# Reshaping a nanobody against a DUF982 protein

The target is a DUF982 domain-containing protein from the Rhizobium/Agrobacterium group: MGRKLTRVYTVLVEGMSSGLAGHDLYRFVTQSCDVFSHKRLCRAAILAMSDPRTTDREALEGVYMIATDQRLRSAH

The starting binder is a nanobody: QVQLQESGGGLVQAGGSLRLSCVASGRSLSELANVWFRQAPGKERKFVAAILEENKVYAESVKGRFTISRDNAKNTVHLQMNSLKPEDTAVYYCHSDDSRPDADYWGKGTQVTVSS

This is the structural model for those sequences.
């Protein structure tokens, strides 16, 4: 995992562990991470969902869909 | 440039099975995140399943019924859908993204219709 992806992953997991979900979690990552991109956030969410210790996969799905929606809006 | 082509959709009775395929050209899928989405009529596009390297993840609504896999020799990602329900009716989209910026690839979608 690359250095920038690892940083996004760490921030995502910190926010989720604090009980954040959906737009609040998305906002936390975008505000806390200087190497953020929507693509990196999508990949970090997949990796976090794959961790068997993850207890809030719905929060991660939510963030994934928000990031994906932003990418689709930019494509139009 | 990566081009994606889905196949395997169709009409099936509840309880049946379908196997979707997404064939890529231009680049090896093993280096990409490969994701299936679905969109039911009048609803937002939803995450179904993803494979990234060796990691496989599933939406809760399909866990235990759907299996994602990748055949690197054929540069193809599959979605095996078992125990299909009417609520699985949707257009299923294959998506792949490159770890590099600006590389985001979508298929045109394949229709899956599950009749009761």

Residues are numbered sequentially along each chain, not by an antibody scheme. All structures and outcomes here are predictions, untested by experiment.

The site is helical. The target's Lys39, Arg43 and Arg71 form a positively charged patch facing the binder's CDR3 loop. Target Ile46, Leu47, Met49, Tyr64, Met65 and Leu72 offer a largely hydrophobic surface to CDR2 and the framework. Each round mutates the current lead, initially the starting nanobody.

## Round 1: arginine in place of Ala33, valine in place of Asp97, glycine in place of Asp98

Ala33, in CDR1, grazes target Arg43 and Ile46. In CDR3, Asp97 forms salt bridges with target Arg43 and Arg71, while Asp98 makes a backbone hydrogen bond to target Lys39.

Provided all three mutations are present, the binder's predicted hold loosens sharply, and they are dropped. No reliable pose emerges. Removing two acids and adding a base probably suits the positive patch poorly, though no single mutation can be blamed.

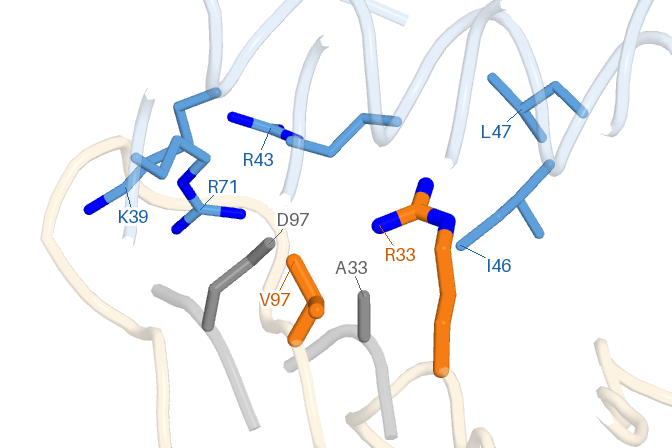
Val97 and Arg33 near target Lys39, Arg43 and Arg71, with old side chains gray, new ones orange and target residues blue. Only one of the repeated predictions is pictured each time, with dashes for its possible hydrogen bonds; the text goes by what most predictions agree on, which may be fewer bonds.

## Round 2: leucine in place of Ser99

Ser99, in CDR3, only brushes target Lys39 and Arg43.

Predicted binding with leucine improves, making this the current lead. Leu99 packs against both residues, probably exploiting the hydrocarbon stems beneath their charged tips. Binder Asp102 also gains a salt bridge to target Lys39, while binder Arg100 loses its backbone bond there.

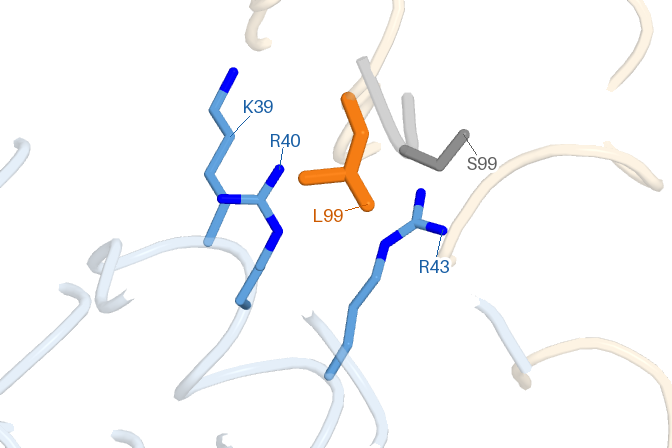
Leucine in place of Ser99, beside target Lys39, Arg40 and Arg43.

## Round 3: lysine in place of Asp97

Asp97 now forms a salt bridge with target Lys39 and a backbone hydrogen bond to target Arg43.

The lysine mutation severely compromises predicted affinity and is discarded. The complex has no dependable pose, probably because charge reversal turns attraction into repulsion.

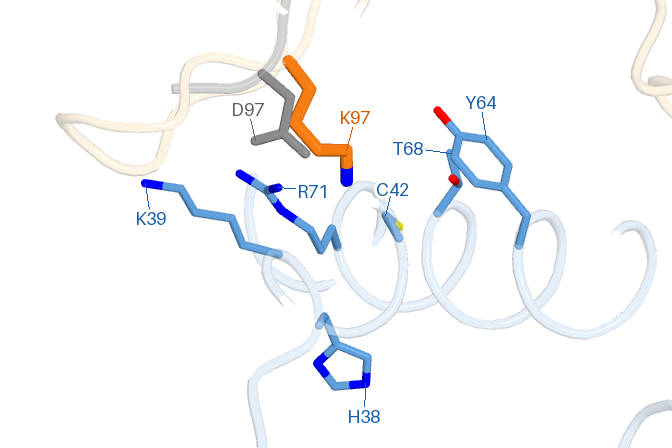
Lysine in place of Asp97, with target Lys39, Tyr64 and Arg71.

## Round 4: alanine in place of Val57

Val57, in CDR2, packs against target Ile46, Met49 and Ser50.

Computed affinity after the mutation stands far above that of the current lead, so alanine is adopted. Ala57 still meets Ile46 and Met49, but not Ser50, and a few neighboring contacts disappear. Lost contacts do not explain a gain; perhaps the smaller side chain relieves crowding.

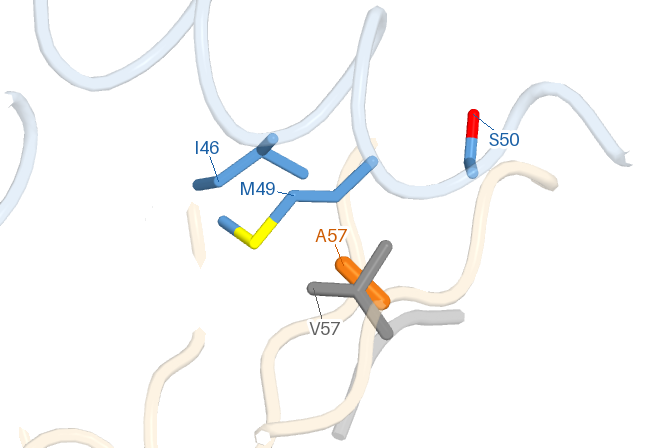
Alanine in place of Val57, facing target Ile46, Met49 and Ser50.

## Round 5: phenylalanine in place of Val35

Val35, in CDR1, rests against target Tyr64.

The modelled interface with phenylalanine is plausibly much less stable, so valine stays. No convincing pose is found, suggesting too little room for an aromatic ring.

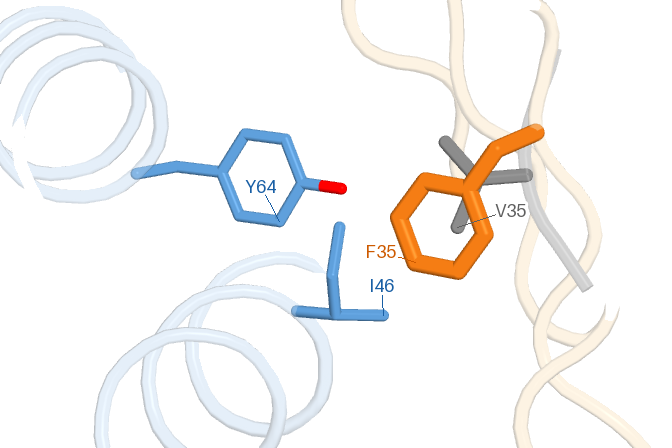
Phenylalanine in place of Val35, near target Ile46 and Tyr64.

## Round 6: glutamine in place of Asp104

Asp104, in CDR3, forms salt bridges with target Lys39 and Arg71.

Provided glutamine is present, the predicted hold loosens, and aspartate is retained. Gln104 packs against Arg71, but a neutral amide cannot replace either salt bridge, which likely explains the decline.

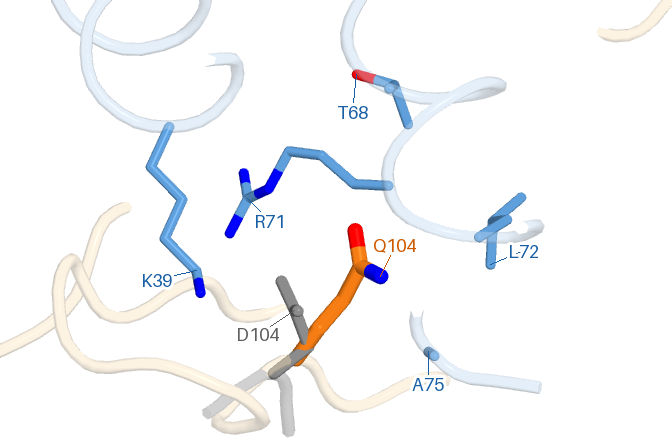
Glutamine in place of Asp104, with target Lys39, Arg71 and Leu72.

## Round 7: tryptophan in place of Leu52

Leu52, in CDR2, lies against target Arg43 and Leu47.

Predicted binding with tryptophan holds, leaving the current lead unchanged. The ring keeps both contacts and also reaches target Leu5 and Ile46. There seems to be room for bulk here, but no reward for it.

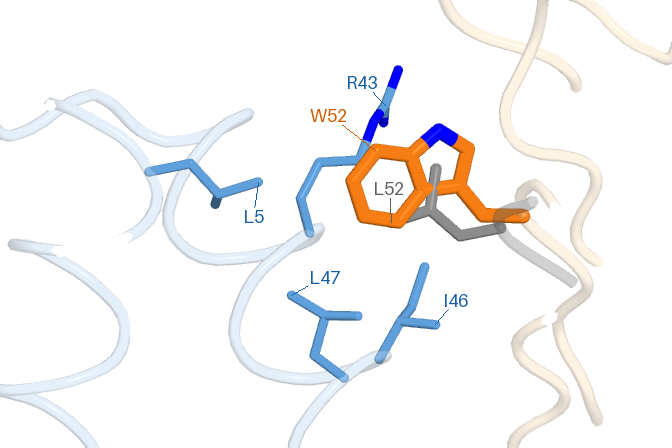
Tryptophan in place of Leu52, among target Leu5, Arg43, Ile46 and Leu47.

## Round 8: leucine in place of Asn55, asparagine in place of Lys56, methionine in place of Leu99

In CDR2, Asn55 packs against target Leu47 and Lys56 skims target Ser50. Leu99 leans on target Lys39 and Arg43.

Together the mutations spare predicted affinity but are not kept. Leu55 and Asn56 make only glancing contact. Met99 preserves leucine's packing, suggesting that either nonpolar chain can serve.

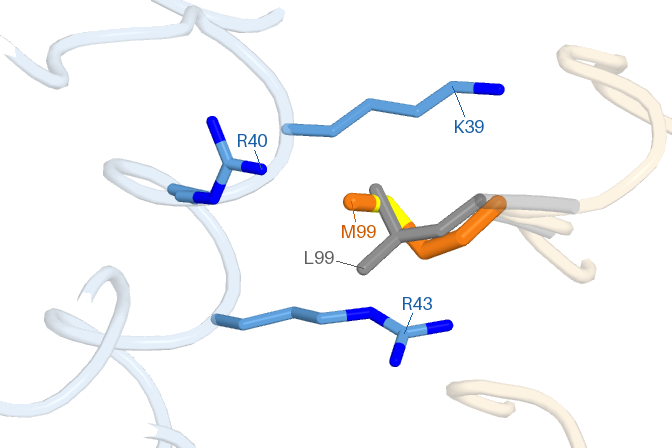
Methionine in place of Leu99, beside target Lys39, Arg40 and Arg43.

## Round 9: leucine in place of Ala50

The binder's Ala50, in CDR2, sits against target Ile46.

Computed affinity after the mutation stands below that of the current lead, so alanine remains. The pose shifts: Leu50 meets target Met49 and Ser50, binder Leu52 leaves target Arg43 and Leu47, and binder Glu44 approaches the similarly charged target Asp69. The larger side chain apparently pushes the surfaces out of register.

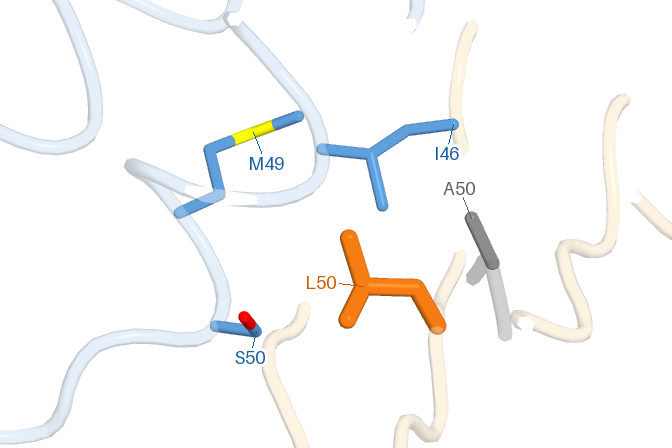
Leucine in place of Ala50, near target Ile46, Met49 and Ser50.

## Round 10: methionine in place of Leu32, leucine in place of Lys56, serine in place of Pro101

Leu32, in CDR1, grazes target Arg43, and Lys56 grazes target Ser50. Pro101, in CDR3, has no consistent target contact.

The modelled interface after these mutations is plausibly more stable, and all three enter the current lead. Met32 makes no lasting contact, and Leu56 remains peripheral. Ser101 gains a backbone hydrogen bond to target Lys39, as do binder Asp98 and Leu99 to target Arg43. Removing proline frees a backbone NH and may let the loop settle, but the credit belongs to the group.

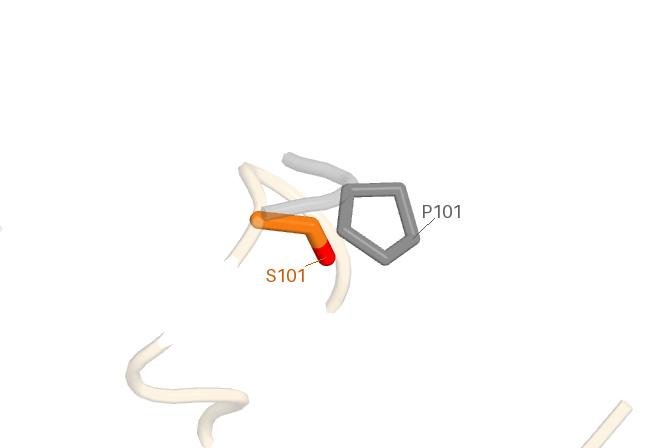
Serine in place of Pro101, with no target residue close enough to draw.

## Round 11: lysine in place of Leu52, tyrosine in place of Asp102, tryptophan in place of Ala103

Leu52 now packs against target Ile46 and Leu47. In CDR3, Asp102 brushes target Lys39, to which Ala103 makes a backbone hydrogen bond.

Provided these mutations are present, the predicted hold loosens greatly, and they are rejected. Lys52 keeps only Leu47. Tyr102 gains a backbone bond to Lys39, but Trp103 loses one, and the binder's Phe37 and Phe47 shed contacts. Added bulk and a more positive charge may both contribute.

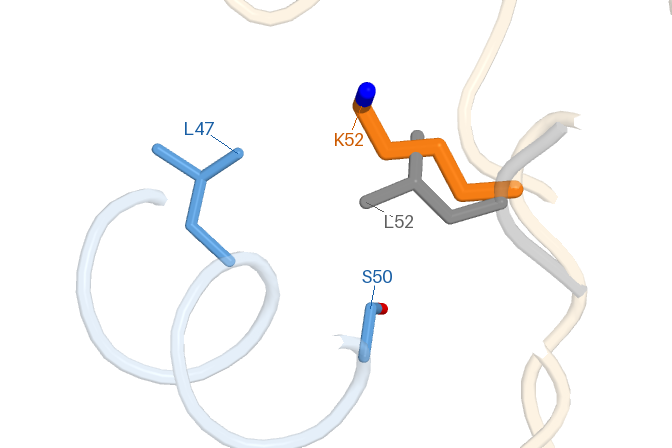
Lysine in place of Leu52 near target Leu47 and Ser50, with the old binder superimposed on the new pose.

## Round 12: glutamate in place of Asp98

Asp98 makes backbone hydrogen bonds to target Lys39 and Arg43.

Predicted binding with glutamate holds, and the current lead stands. Both bonds and the negative charge survive, so the extra methylene seems unimportant.

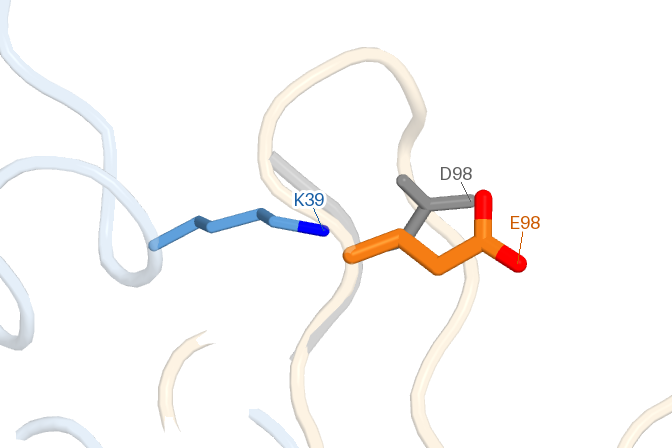
Glutamate in place of Asp98, beside target Lys39.

## Round 13: alanine in place of Ser101

Ser101 makes a backbone hydrogen bond to target Lys39.

The alanine mutation spares predicted affinity and is not adopted. The bond persists, implying that serine's hydroxyl is dispensable.

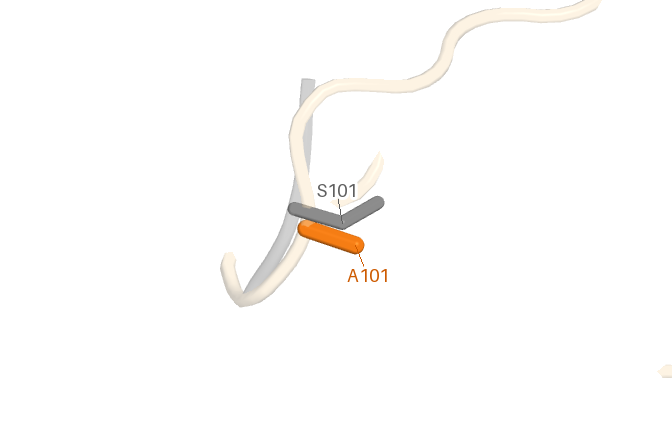
Alanine in place of Ser101, with no target residue within drawing range.

## Round 14: histidine in place of Tyr58

Tyr58, in CDR2, lightly touches target Arg57 and Glu61.

Computed affinity after the mutation stands level with that of the current lead, which keeps tyrosine. His58 makes the same faint contacts, as might be expected at an interface's rim.

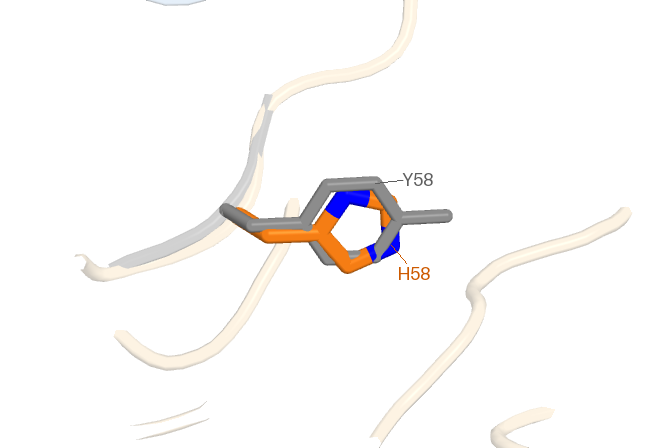
Histidine in place of Tyr58, with no target residue near enough to show.

## Round 15: glutamine in place of Asn55, glutamate in place of Asp98, glycine in place of Asp104

Asn55 packs against target Leu47, Asp98 makes its backbone bonds to target Lys39 and Arg43, and Asp104 pairs with target Arg71.

The modelled interface after these mutations is plausibly less stable, so they are set aside. Gln55 adds a hydrogen bond to target Ser50 and Glu98 keeps its bonds, but Gly104 loses the salt bridge. Given rounds 6 and 12, that loss is the likeliest cause.

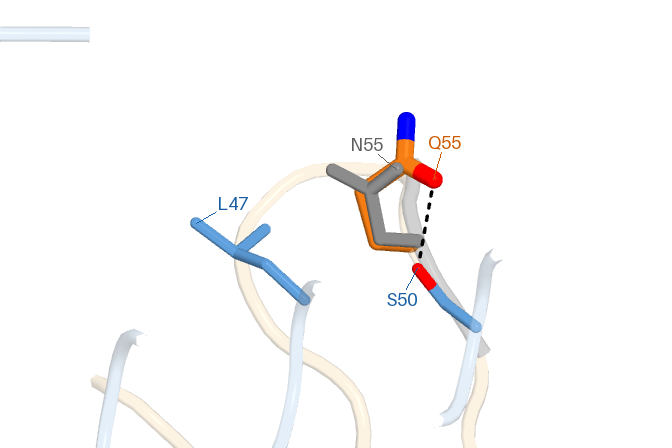
Glutamine in place of Asn55, near target Leu47 and Ser50.

## Round 16: leucine in place of Ala57, glycine in place of Tyr58, valine in place of Ala59

Along CDR2, Ala57 packs against target Met49, Tyr58 skims target Arg57 and Glu61, and Ala59 grazes Glu61.

Provided all three are present, the predicted hold loosens drastically, and none is kept. Leu57 and Gly58 lose steady contact, while Val59 now meets target Met49 and Ser50. The segment seems displaced, consistent with crowding at binder position 57, although the other mutations may contribute.

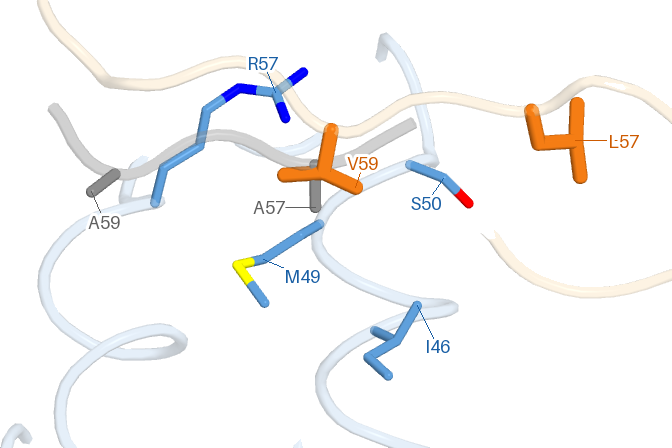
Leucine in place of Ala57 and valine in place of Ala59 near target Met49 and Ser50, with the old binder superimposed on the new pose.

## Round 17: methionine in place of Tyr58

Tyr58 makes only slight contact with target Arg57 and Glu61.

Predicted binding with methionine holds, so the current lead is unchanged. Met58 just brushes Glu61, suggesting that this position needs no aromatic ring.

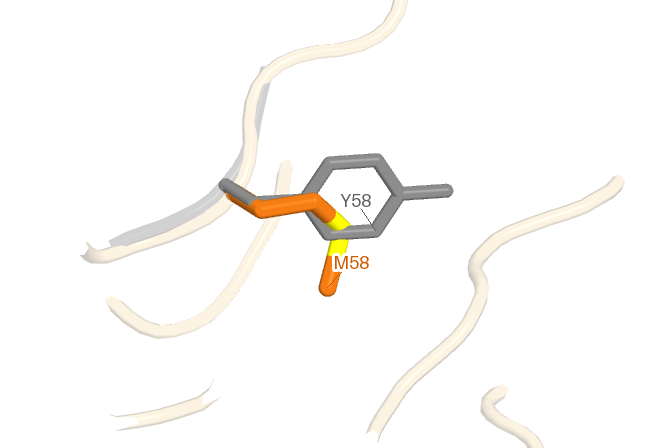
Methionine in place of Tyr58, with no target residue close enough to appear.

## Round 18: aspartate in place of Ala33, glutamate in place of Asp98, lysine in place of Asp104

Ala33 grazes target Ile46, Asp98 bonds through the backbone to target Lys39 and Arg43, and Asp104 pairs with target Arg71.

The combination compromises predicted affinity and is dropped. Asp33 gains a salt bridge to Arg43, but Glu98 keeps only its Lys39 bond, and binder Asp97 loses its bridge to Lys39. Lys104 puts a positive charge beside Arg71, probably the main liability.

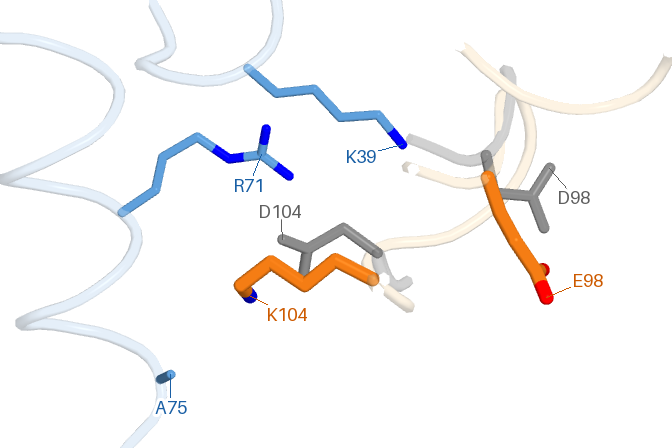
Glutamate in place of Asp98 and lysine in place of Asp104, with target Lys39 and Arg71.

## The final design

The best design is the lead from round 10: QVQLQESGGGLVQAGGSLRLSCVASGRSLSEMANVWFRQAPGKERKFVAAILEENLAYAESVKGRFTISRDNAKNTVHLQMNSLKPEDTAVYYCHSDDLRSDADYWGKGTQVTVSS

It carries methionine in place of Leu32, leucine in place of Lys56, alanine in place of Val57, leucine in place of Ser99 and serine in place of Pro101. It is predicted to bind far better than the starting nanobody, with a confidently modelled interface.

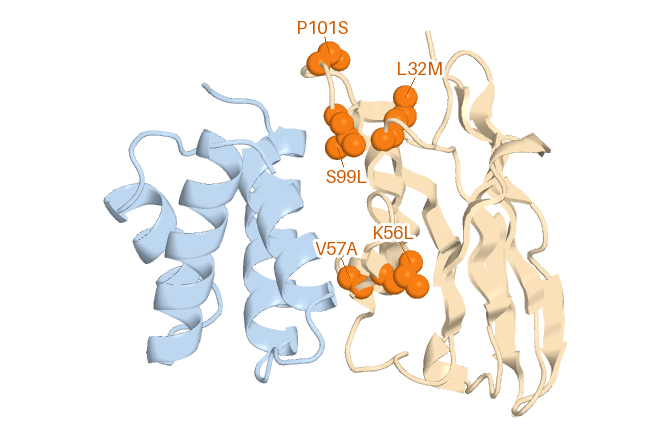
The final complex, with the target pale blue, the binder pale orange and mutated side chains as orange spheres.

## What this target wants from a binder

The predictions favor aspartates at binder positions 97 and 104, facing target Lys39 and Arg71. Between them, CDR3 benefits from a nonpolar chain at 99 and supplies backbone hydrogen bonds to target Lys39 and Arg43. Either acid serves at 98, and serine or alanine at 101.

Against target Ile46 and Met49, the models favor alanines at binder positions 50 and 57, with a hydrophobic residue at 52 covering target Leu47. Binder position 58 is permissive. The framework's Phe37, Phe47 and Trp106, never varied here, cover target Tyr64, Met65, Thr68 and Leu72.

The predictions disfavor removing the negative charge at binder position 97 or 104, placing positive charge opposite the basic patch, and adding bulk at 35, 50 or 57.